The target is beta-hydroxyacyl-ACP dehydratase from Nitrospirota.

Target sequence, possibly one domain of the protein: MGPERIVTIGADHPSLAGHFPGHPVVPGVVILGEVMNAIGEMAEQNIEFVGMPSAKFMSPLNPGEPLTIRLDQQGNSAMEFTCTTGTRLIASGCMLYRIVADDSTGDL

Starting nanobody (VHH), numbered sequentially along the chain: QLQLVESGGGLVQAGGSMRLSCAASGTIILYLMGWHRQAPGKQRELVAKINFSRTNYDDSVKGRFTISRDNTKNTVYLQMNSLKVEDTAVYYCAARGALGPGEVYWGQGTQVTVSS

In silico complex, binder last:
């Protein structure tokens, strides 16, 4: 069983402005940012993300709903993620990363 | 298209402090953000970058400069302390999607001049 992280995005989160007036939902980019945070916390080494070959959003996440992020490491370079709230599937996909030295040459 | 606008540059005496700001036109959550600088006649060099909570600095600025980000304001900062004449340069904010290779977006730059 892979590691889990639970996060909640509140109704006052700045990313919700303009994201469906009268019907706010958590934007996919915010959910993906939380996935990246979870992977970074799990990784005990410096990592650099290098791709996201898949991401699928199955249902909207409402503000205040707890988001459970489950990670499943695939070798040394890929992380599968599954995001749920309760039993409802919110998102799933795969992010690619590489382990880098402390003085990473970063792609910036 | 992410647009970046730097501010906060100017003239400062050696030993002084200055904070640069970089305002982005949209959410920066999925972006690797950073600062570069270019002194006259020299190549542009990375100064600092920030990836979520992790930061990286050029050796010439370690201990003196601090990069930070405020995702709620879509803004990245560079706090510069103990400034030296050699820090004189145009400072550029840069951004690239954090999830893989892609285009680097640049601001127009802000001049920092450190006088002795």
């Amino acid at each position: 069983m892979g590691p889990e992280r639970i996060v909640t995005i509140g109704a006052d989160h700045p990313s919700l402005a303009g994201h469906f007036p009268g019907h706010p939902v958590v934007p996919g980019v915010v959910i993906l940012g939380e996935v990246m945070n979870a992977i970074g916390e799990m990784a005990e080494q410096n990592i650099e993300f290098v791709g996201m070959p898949s991401a699928k959003f199955m249902s909207p996440l409402n503000p205040g709903e707890p988001l459970t992020i489950r990670l499943d490491q695939q070798g040394n370079s890929a992380m599968e993620f599954t995001c749920t709230t309760g039993t409802r599937l919110i998102a799933s996909g795969c992010m690619l990363y590489r382990i880098v030295a402390d003085d990473s040459t970063g792609d910036l | 298209q992410l647009q970046l606008v730097e501010s906060g540059g100017g003239l400062v005496q050696a030993g002084g402090s200055m904070r640069l700001s970089c305002a982005a036109s949209g959410t920066i959550i999925l972006y690797l953000m950073g600062w570069h600088r270019q002194a006259p006649g020299k190549q542009r060099e990375l100064v600092a970058k920030i990836n979520f909570s992790r930061t990286n600095y050029d050796d010439s600025v370690k201990g003196r400069f601090t990069i930070s980000r405020d995702n709620t304001k879509n803004t990245v900062y560079l706090q510069m302390n103990s400034l030296k004449v050699e820090d004189t340069a145009v400072y550029y904010c840069a951004a690239r999607g954090a999830l893989g290779p892609g285009e680097v977006y640049w601001g127009q730059g802000t001049q920092v001049t450190v006088s002795s």

All structures and outcomes described here are computed predictions, and none comes from an experiment.

## Candidate 1: N56->Y and G100->R

Swapping N56->Y in the binder's CDR2 and G100->R in its CDR3 leaves predicted binding about the same. N56 only grazes target D102, D103 and S104, whereas tyrosine rests against S104. G100 brushes target F49, V50 and G51, but arginine finds no lasting partner, although neighboring binder P101 now leans on target V50. The starting design remains the template, the best design so far and the one on which new swaps are made.

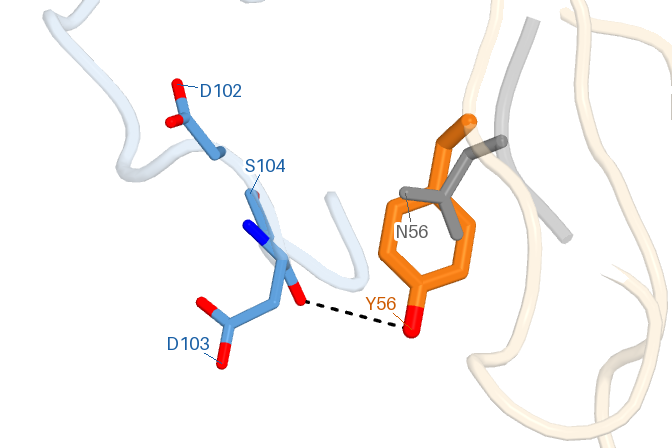
N56->Y is shown near target D102, D103 and S104, with the old side chain gray, the new one orange and target residues blue. The close-ups each come from a single predicted structure, whose polar contacts are dashed; the description keeps to bonds found in a majority of the models.

## Candidate 2: R96->S and G100->E

Together, R96->S and G100->E in CDR3 are computed to be unfavorable. In the template, R96 forms salt bridges with target E48 and D107, which short, neutral serine cannot do. Glutamate also adds negative charge near the target strand carrying E48. The candidate cannot be placed reliably on the target, and either swap could be responsible.

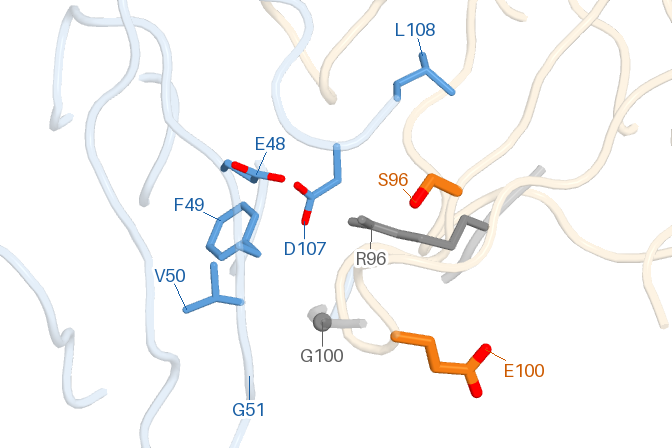
R96->S and G100->E appear with target E48, F49, V50, G51, D107 and L108.

## Candidate 3: R54->F and A95->W

With R54->F in CDR2 and A95->W in CDR3, predicted binding is much weaker. Phenylalanine cannot keep the hydrogen bond from R54 to target N46, and tryptophan needs far more room than A95, which just reaches target L108. No dependable binding arrangement emerges, and the cost cannot be divided between the swaps.

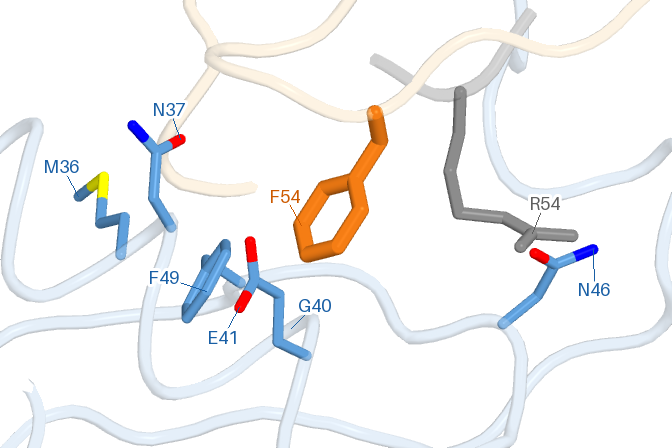
R54->F is drawn among target M36, N37, G40, E41, N46 and F49.

## Candidate 4: A95->Y

On its own, A95->Y is expected to hurt. The alanine has only a glancing contact with target L108, and the tyrosine's position is uncertain. Both candidates with a large ring here lose ground, which suggests limited space at the base of CDR3. Having little contact with the target does not mean a residue has room to grow.

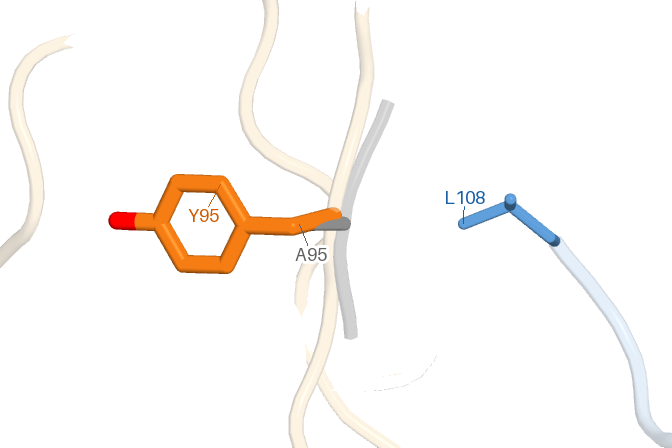
A95->Y is shown beside target L108.

## Candidate 5: N56->H

The swap N56->H makes no appreciable difference to computed binding. Histidine settles against target D103, which asparagine only skims. Elsewhere, binder F52 trades target F49 for N37, and binder P101 gains contact with target V50. As with tyrosine, a closer fit to the target's acidic tail brings no evident benefit, so the template keeps N56.

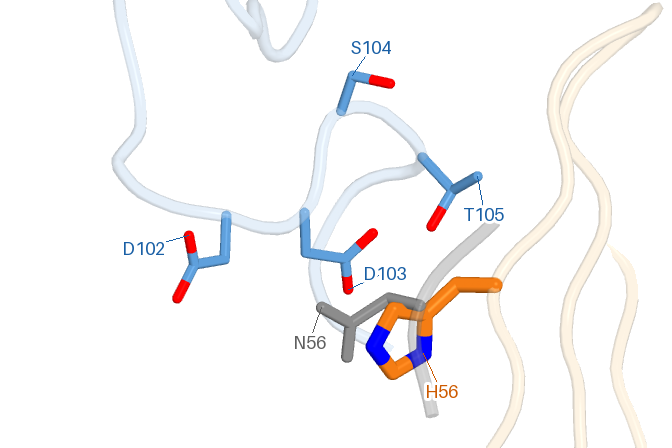
N56->H appears alongside target D102, D103, S104 and T105.

## Candidate 6: R96->Y

After R96->Y, computed binding goes down sharply. Tyrosine is large and can form hydrogen bonds, but it lacks the positive charge that pairs arginine with target E48 and D107. Although the new contacts are unresolved, this single swap isolates position 96, and the missing salt bridges are a likely cause. A rigid ring may also fit poorly where a flexible chain lay.

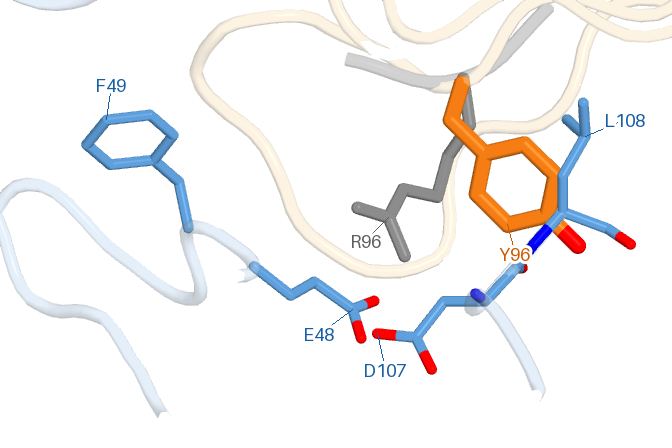
R96->Y is laid onto the template's pose, near target E48, F49, D107 and L108.

## Candidate 7: L30->V and L99->T

Combining L30->V in CDR1 with L99->T in CDR3 is computed to be strongly unfavorable. Binder L30 lies against target V29 and L32. Binder L99 nestles among target M36, F49, M52 and M95, while its backbone hydrogen-bonds to that of target G51. Both replacements are shorter, and threonine brings a hydroxyl to a greasy surface. Poorer hydrophobic packing at either site could explain the result, though the modelled complex is too uncertain to confirm it.

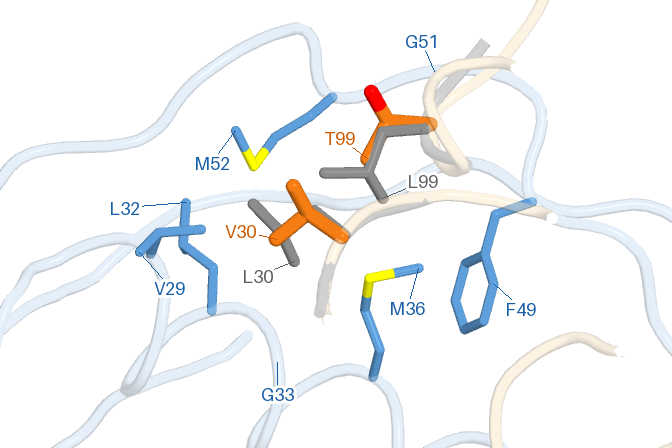
L99->T and L30->V are overlaid on the template's pose with target V29, L32, G33, M36, F49, G51 and M52.

## Candidate 8: F52->I and L99->T

Pairing F52->I in CDR2 with L99->T makes predicted binding far weaker. Binder F52 and L99 share target M36 and F49, so both swaps alter the same hydrophobic patch, and the candidate finds no convincing placement. L99->T is common to this large loss and the previous one. That makes it a suspect, but neither candidate tests it alone.

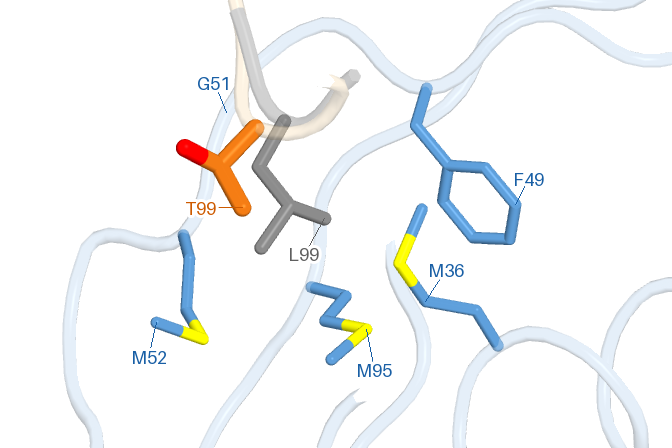
L99->T is superimposed on the template's pose amid target M36, F49, G51, M52 and M95.

## Candidate 9: M33->L

In CDR1, M33->L is computed to be roughly neutral. Methionine and leucine each make only faint contact with target L108. Their similar size and hydrophobicity probably let them fill the same space. The swap is not carried forward.

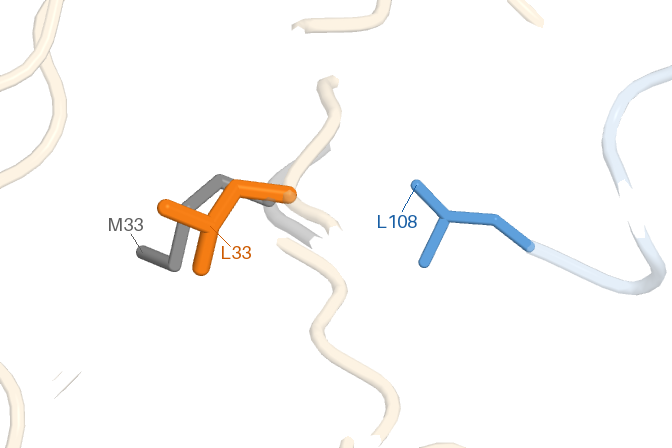
M33->L is drawn next to target L108.

## Candidate 10: M33->V

At the same position, M33->V weakens predicted binding. The marginal contact between M33 and target L108 does not explain this, and there is no trustworthy new complex to inspect. Valine is shorter than methionine or leucine and branches next to the backbone, so it may support the nanobody's own structure less well.

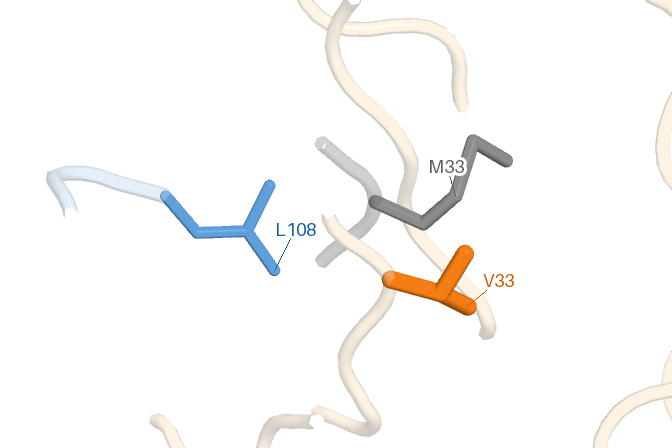
M33->V is shown with target L108.

## Candidate 11: I29->T and R96->L

The swaps I29->T in CDR1 and R96->L in CDR3 are expected to hurt badly. Threonine puts a polar group where I29 meets hydrophobic target V30, while leucine removes the charge facing target E48 and D107. How this candidate would sit is unclear. The result agrees with the other replacements of R96, leaving the share due to I29->T unknown.

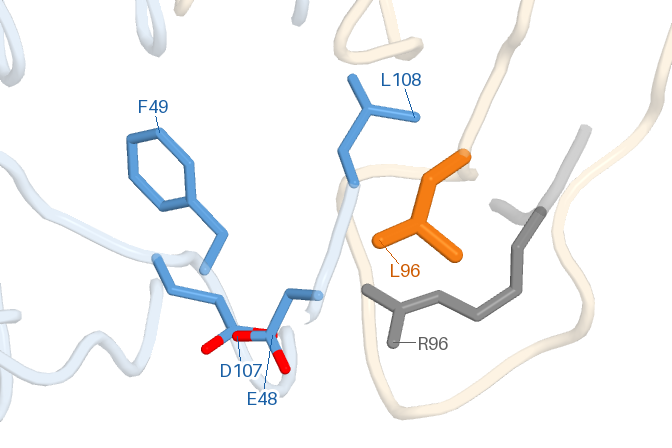
R96->L appears with target E48, F49, D107 and L108.

## Candidate 12: L30->Y

With L30->Y, computed binding goes down. The template's leucine fits against V29 and L32 on a target helix. Tyrosine is longer, flatter and polar at its tip, and may match that nonpolar surface less well. This is an inference from the old contacts, since the new ones cannot be assigned with confidence.

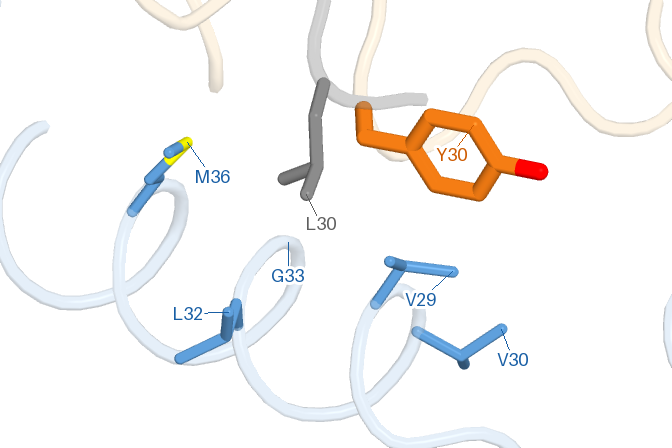
L30->Y is shown by target V29, V30, L32, G33 and M36.

## Candidate 13: P101->R

The CDR3 swap P101->R is computed to be highly unfavorable. P101 merely brushes target V50, too little to account for such a loss, and the candidate has no well-defined position on the target. Proline restricts backbone motion, so it may hold the loop in a shape that presents binder L99. Arginine's bulk or charge could also interfere.

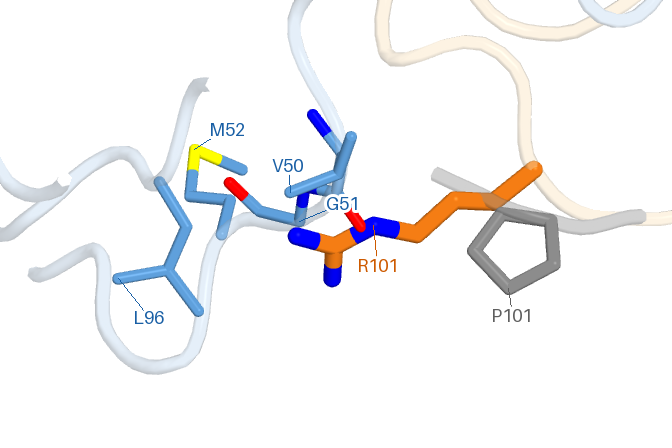
P101->R is placed on the template's pose beside target V50, G51, M52 and L96.

## Candidate 14: F52->V

With F52->V in CDR2, predicted binding is stronger. Phenylalanine contacts target M36 and F49, whereas valine keeps M36 and meets N37 on the same helix. A compact hydrophobic side chain may let the loop sit more comfortably there. Chemically similar isoleucine appeared in a large loss, but alongside L99->T, so the results need not conflict. This candidate becomes the template.

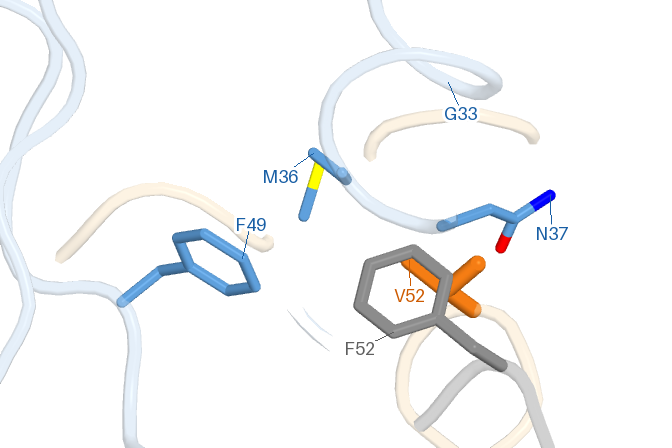
F52->V is drawn with target G33, M36, N37 and F49.

## Candidate 15: S53->G and A94->K

Adding S53->G in CDR2 and A94->K in CDR3 is expected to help. Glycine gives up serine's slight contact with target N37, and lysine rests on target L108 as alanine did. Binder R96 takes over from framework H36 in touching L108 and hydrogen-bonding to its backbone. Binder L99 loses its backbone hydrogen bond to target G51 but now presses against that residue.

Glycine may ease the CDR2 turn, or lysine may suit the negatively charged end of the target chain, but neither swap can be credited alone. Both join V52 in the template.

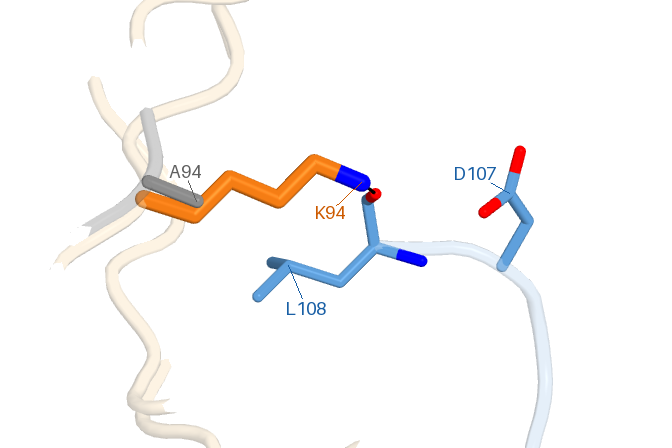
A94->K is shown near target D107 and L108.

## Candidate 16: A98->Y

The swap A98->Y in CDR3 sends computed binding steeply down. Alanine lightly touches target M36, F49, V50 and G51. Tyrosine lies against M36 and F49, but binder L99 loses those very partners, and binder R96 loses its hydrogen bond to the backbone of target L108. The ring appears to compete with its neighbor, so its new contacts may come at the expense of more useful ones.

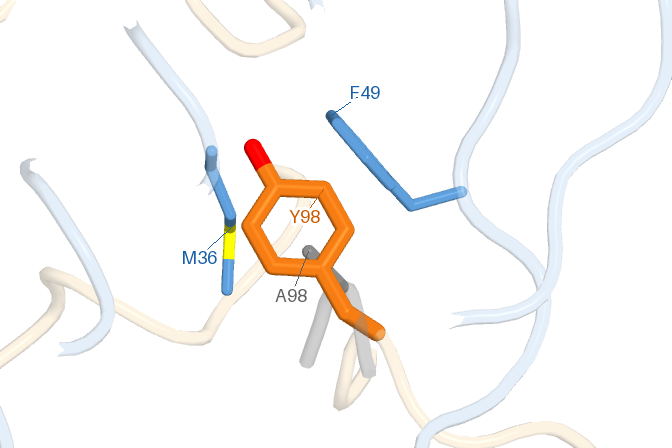
A98->Y appears with target M36 and F49.

## Candidate 17: N56->Y and L99->I

When N56->Y is combined with L99->I, predicted binding is much weaker. Tyrosine firms up a faint contact with target D102. Isoleucine keeps target M36 and M52 but loses F49, G51 and M95, along with the backbone hydrogen bond that L99 makes to M52 in this template. Binder R54 gains a hydrogen bond to the backbone of target Q45, while binder R96 loses its bond to target L108.

Since N56->Y was part of a neutral pair earlier, L99->I is the likelier cause. Isoleucine matches leucine in size but branches closer to the backbone, suggesting that this patch selects for shape.

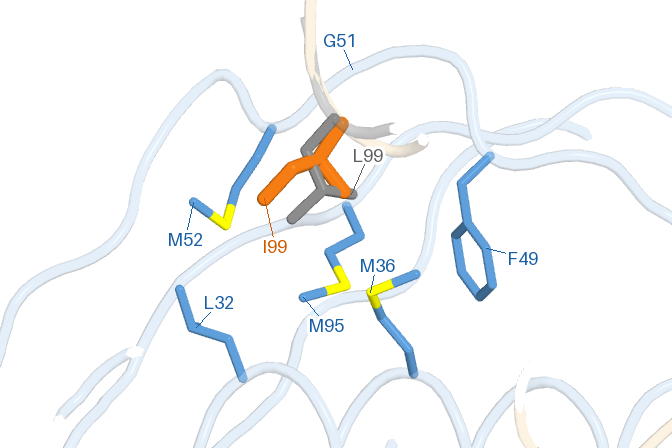
L99->I is drawn among target L32, M36, F49, G51, M52 and M95.

## Candidate 18: L32->D

With L32->D in the binder's CDR1, computed binding goes up. Leucine rests against target L108, whereas aspartate gives up that contact and sits near target E48, where like charges should repel. The contacts therefore do not explain the gain. The swap is kept in the template.

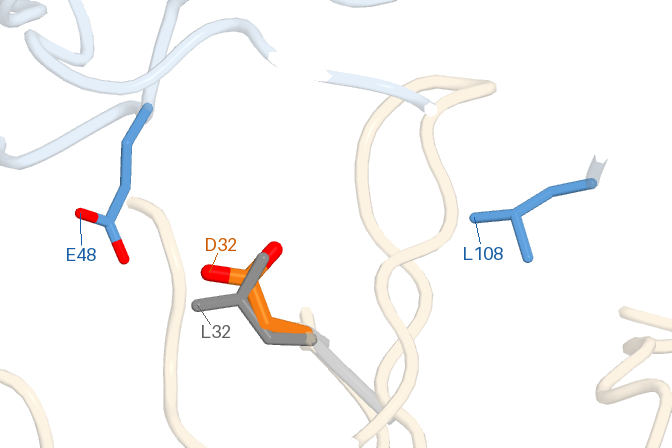
Binder L32->D is shown with target E48 and L108.

## The final design

Candidate 18 is the best overall, carrying L32->D, F52->V, S53->G and A94->K. Its predicted binding is much stronger than the starting design's, and its interface is modelled with moderate confidence.

Final sequence: QLQLVESGGGLVQAGGSMRLSCAASGTIILYDMGWHRQAPGKQRELVAKINVGRTNYDDSVKGRFTISRDNTKNTVYLQMNSLKVEDTAVYYCKARGALGPGEVYWGQGTQVTVSS

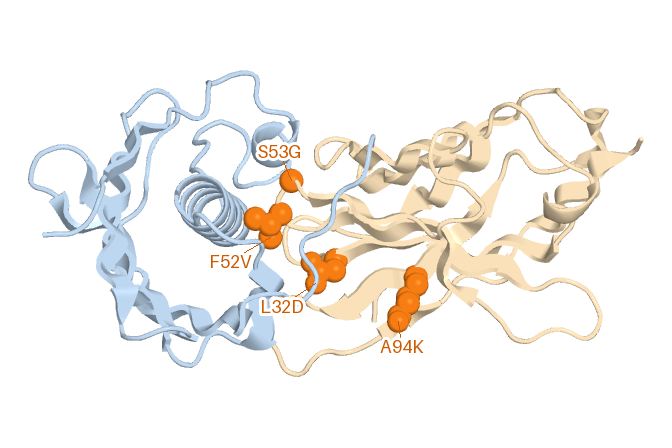
The whole final complex is shown with the target pale blue, the binder pale orange and side chains that differ from the start as orange spheres.

## What this target wants

The predictions favor a hydrophobic center flanked by a charge pair. Leucine at binder position 99 covers target M36, F49, G51, M52 and M95, and arginine at binder 96 forms a salt bridge with target E48. In the final design, binder A98 and L99 also make backbone hydrogen bonds to target V50 and M52, respectively. At binder 52, compact valine is preferred to phenylalanine and ends up against target M36 and F49. Aliphatic I29 and L30 in CDR1 cover target V29, V30 and L32, while binder R54 and T72 touch target N46 and P14.

The predictions also favor binder G53 and K94 as a pair, and binder D32 for reasons that remain unclear. Within the binder, they argue against replacing R96 or P101, putting large rings at 30, 95 or 98, or using valine at 33. Threonine and isoleucine at 99 also look best avoided, although both appear only alongside other swaps.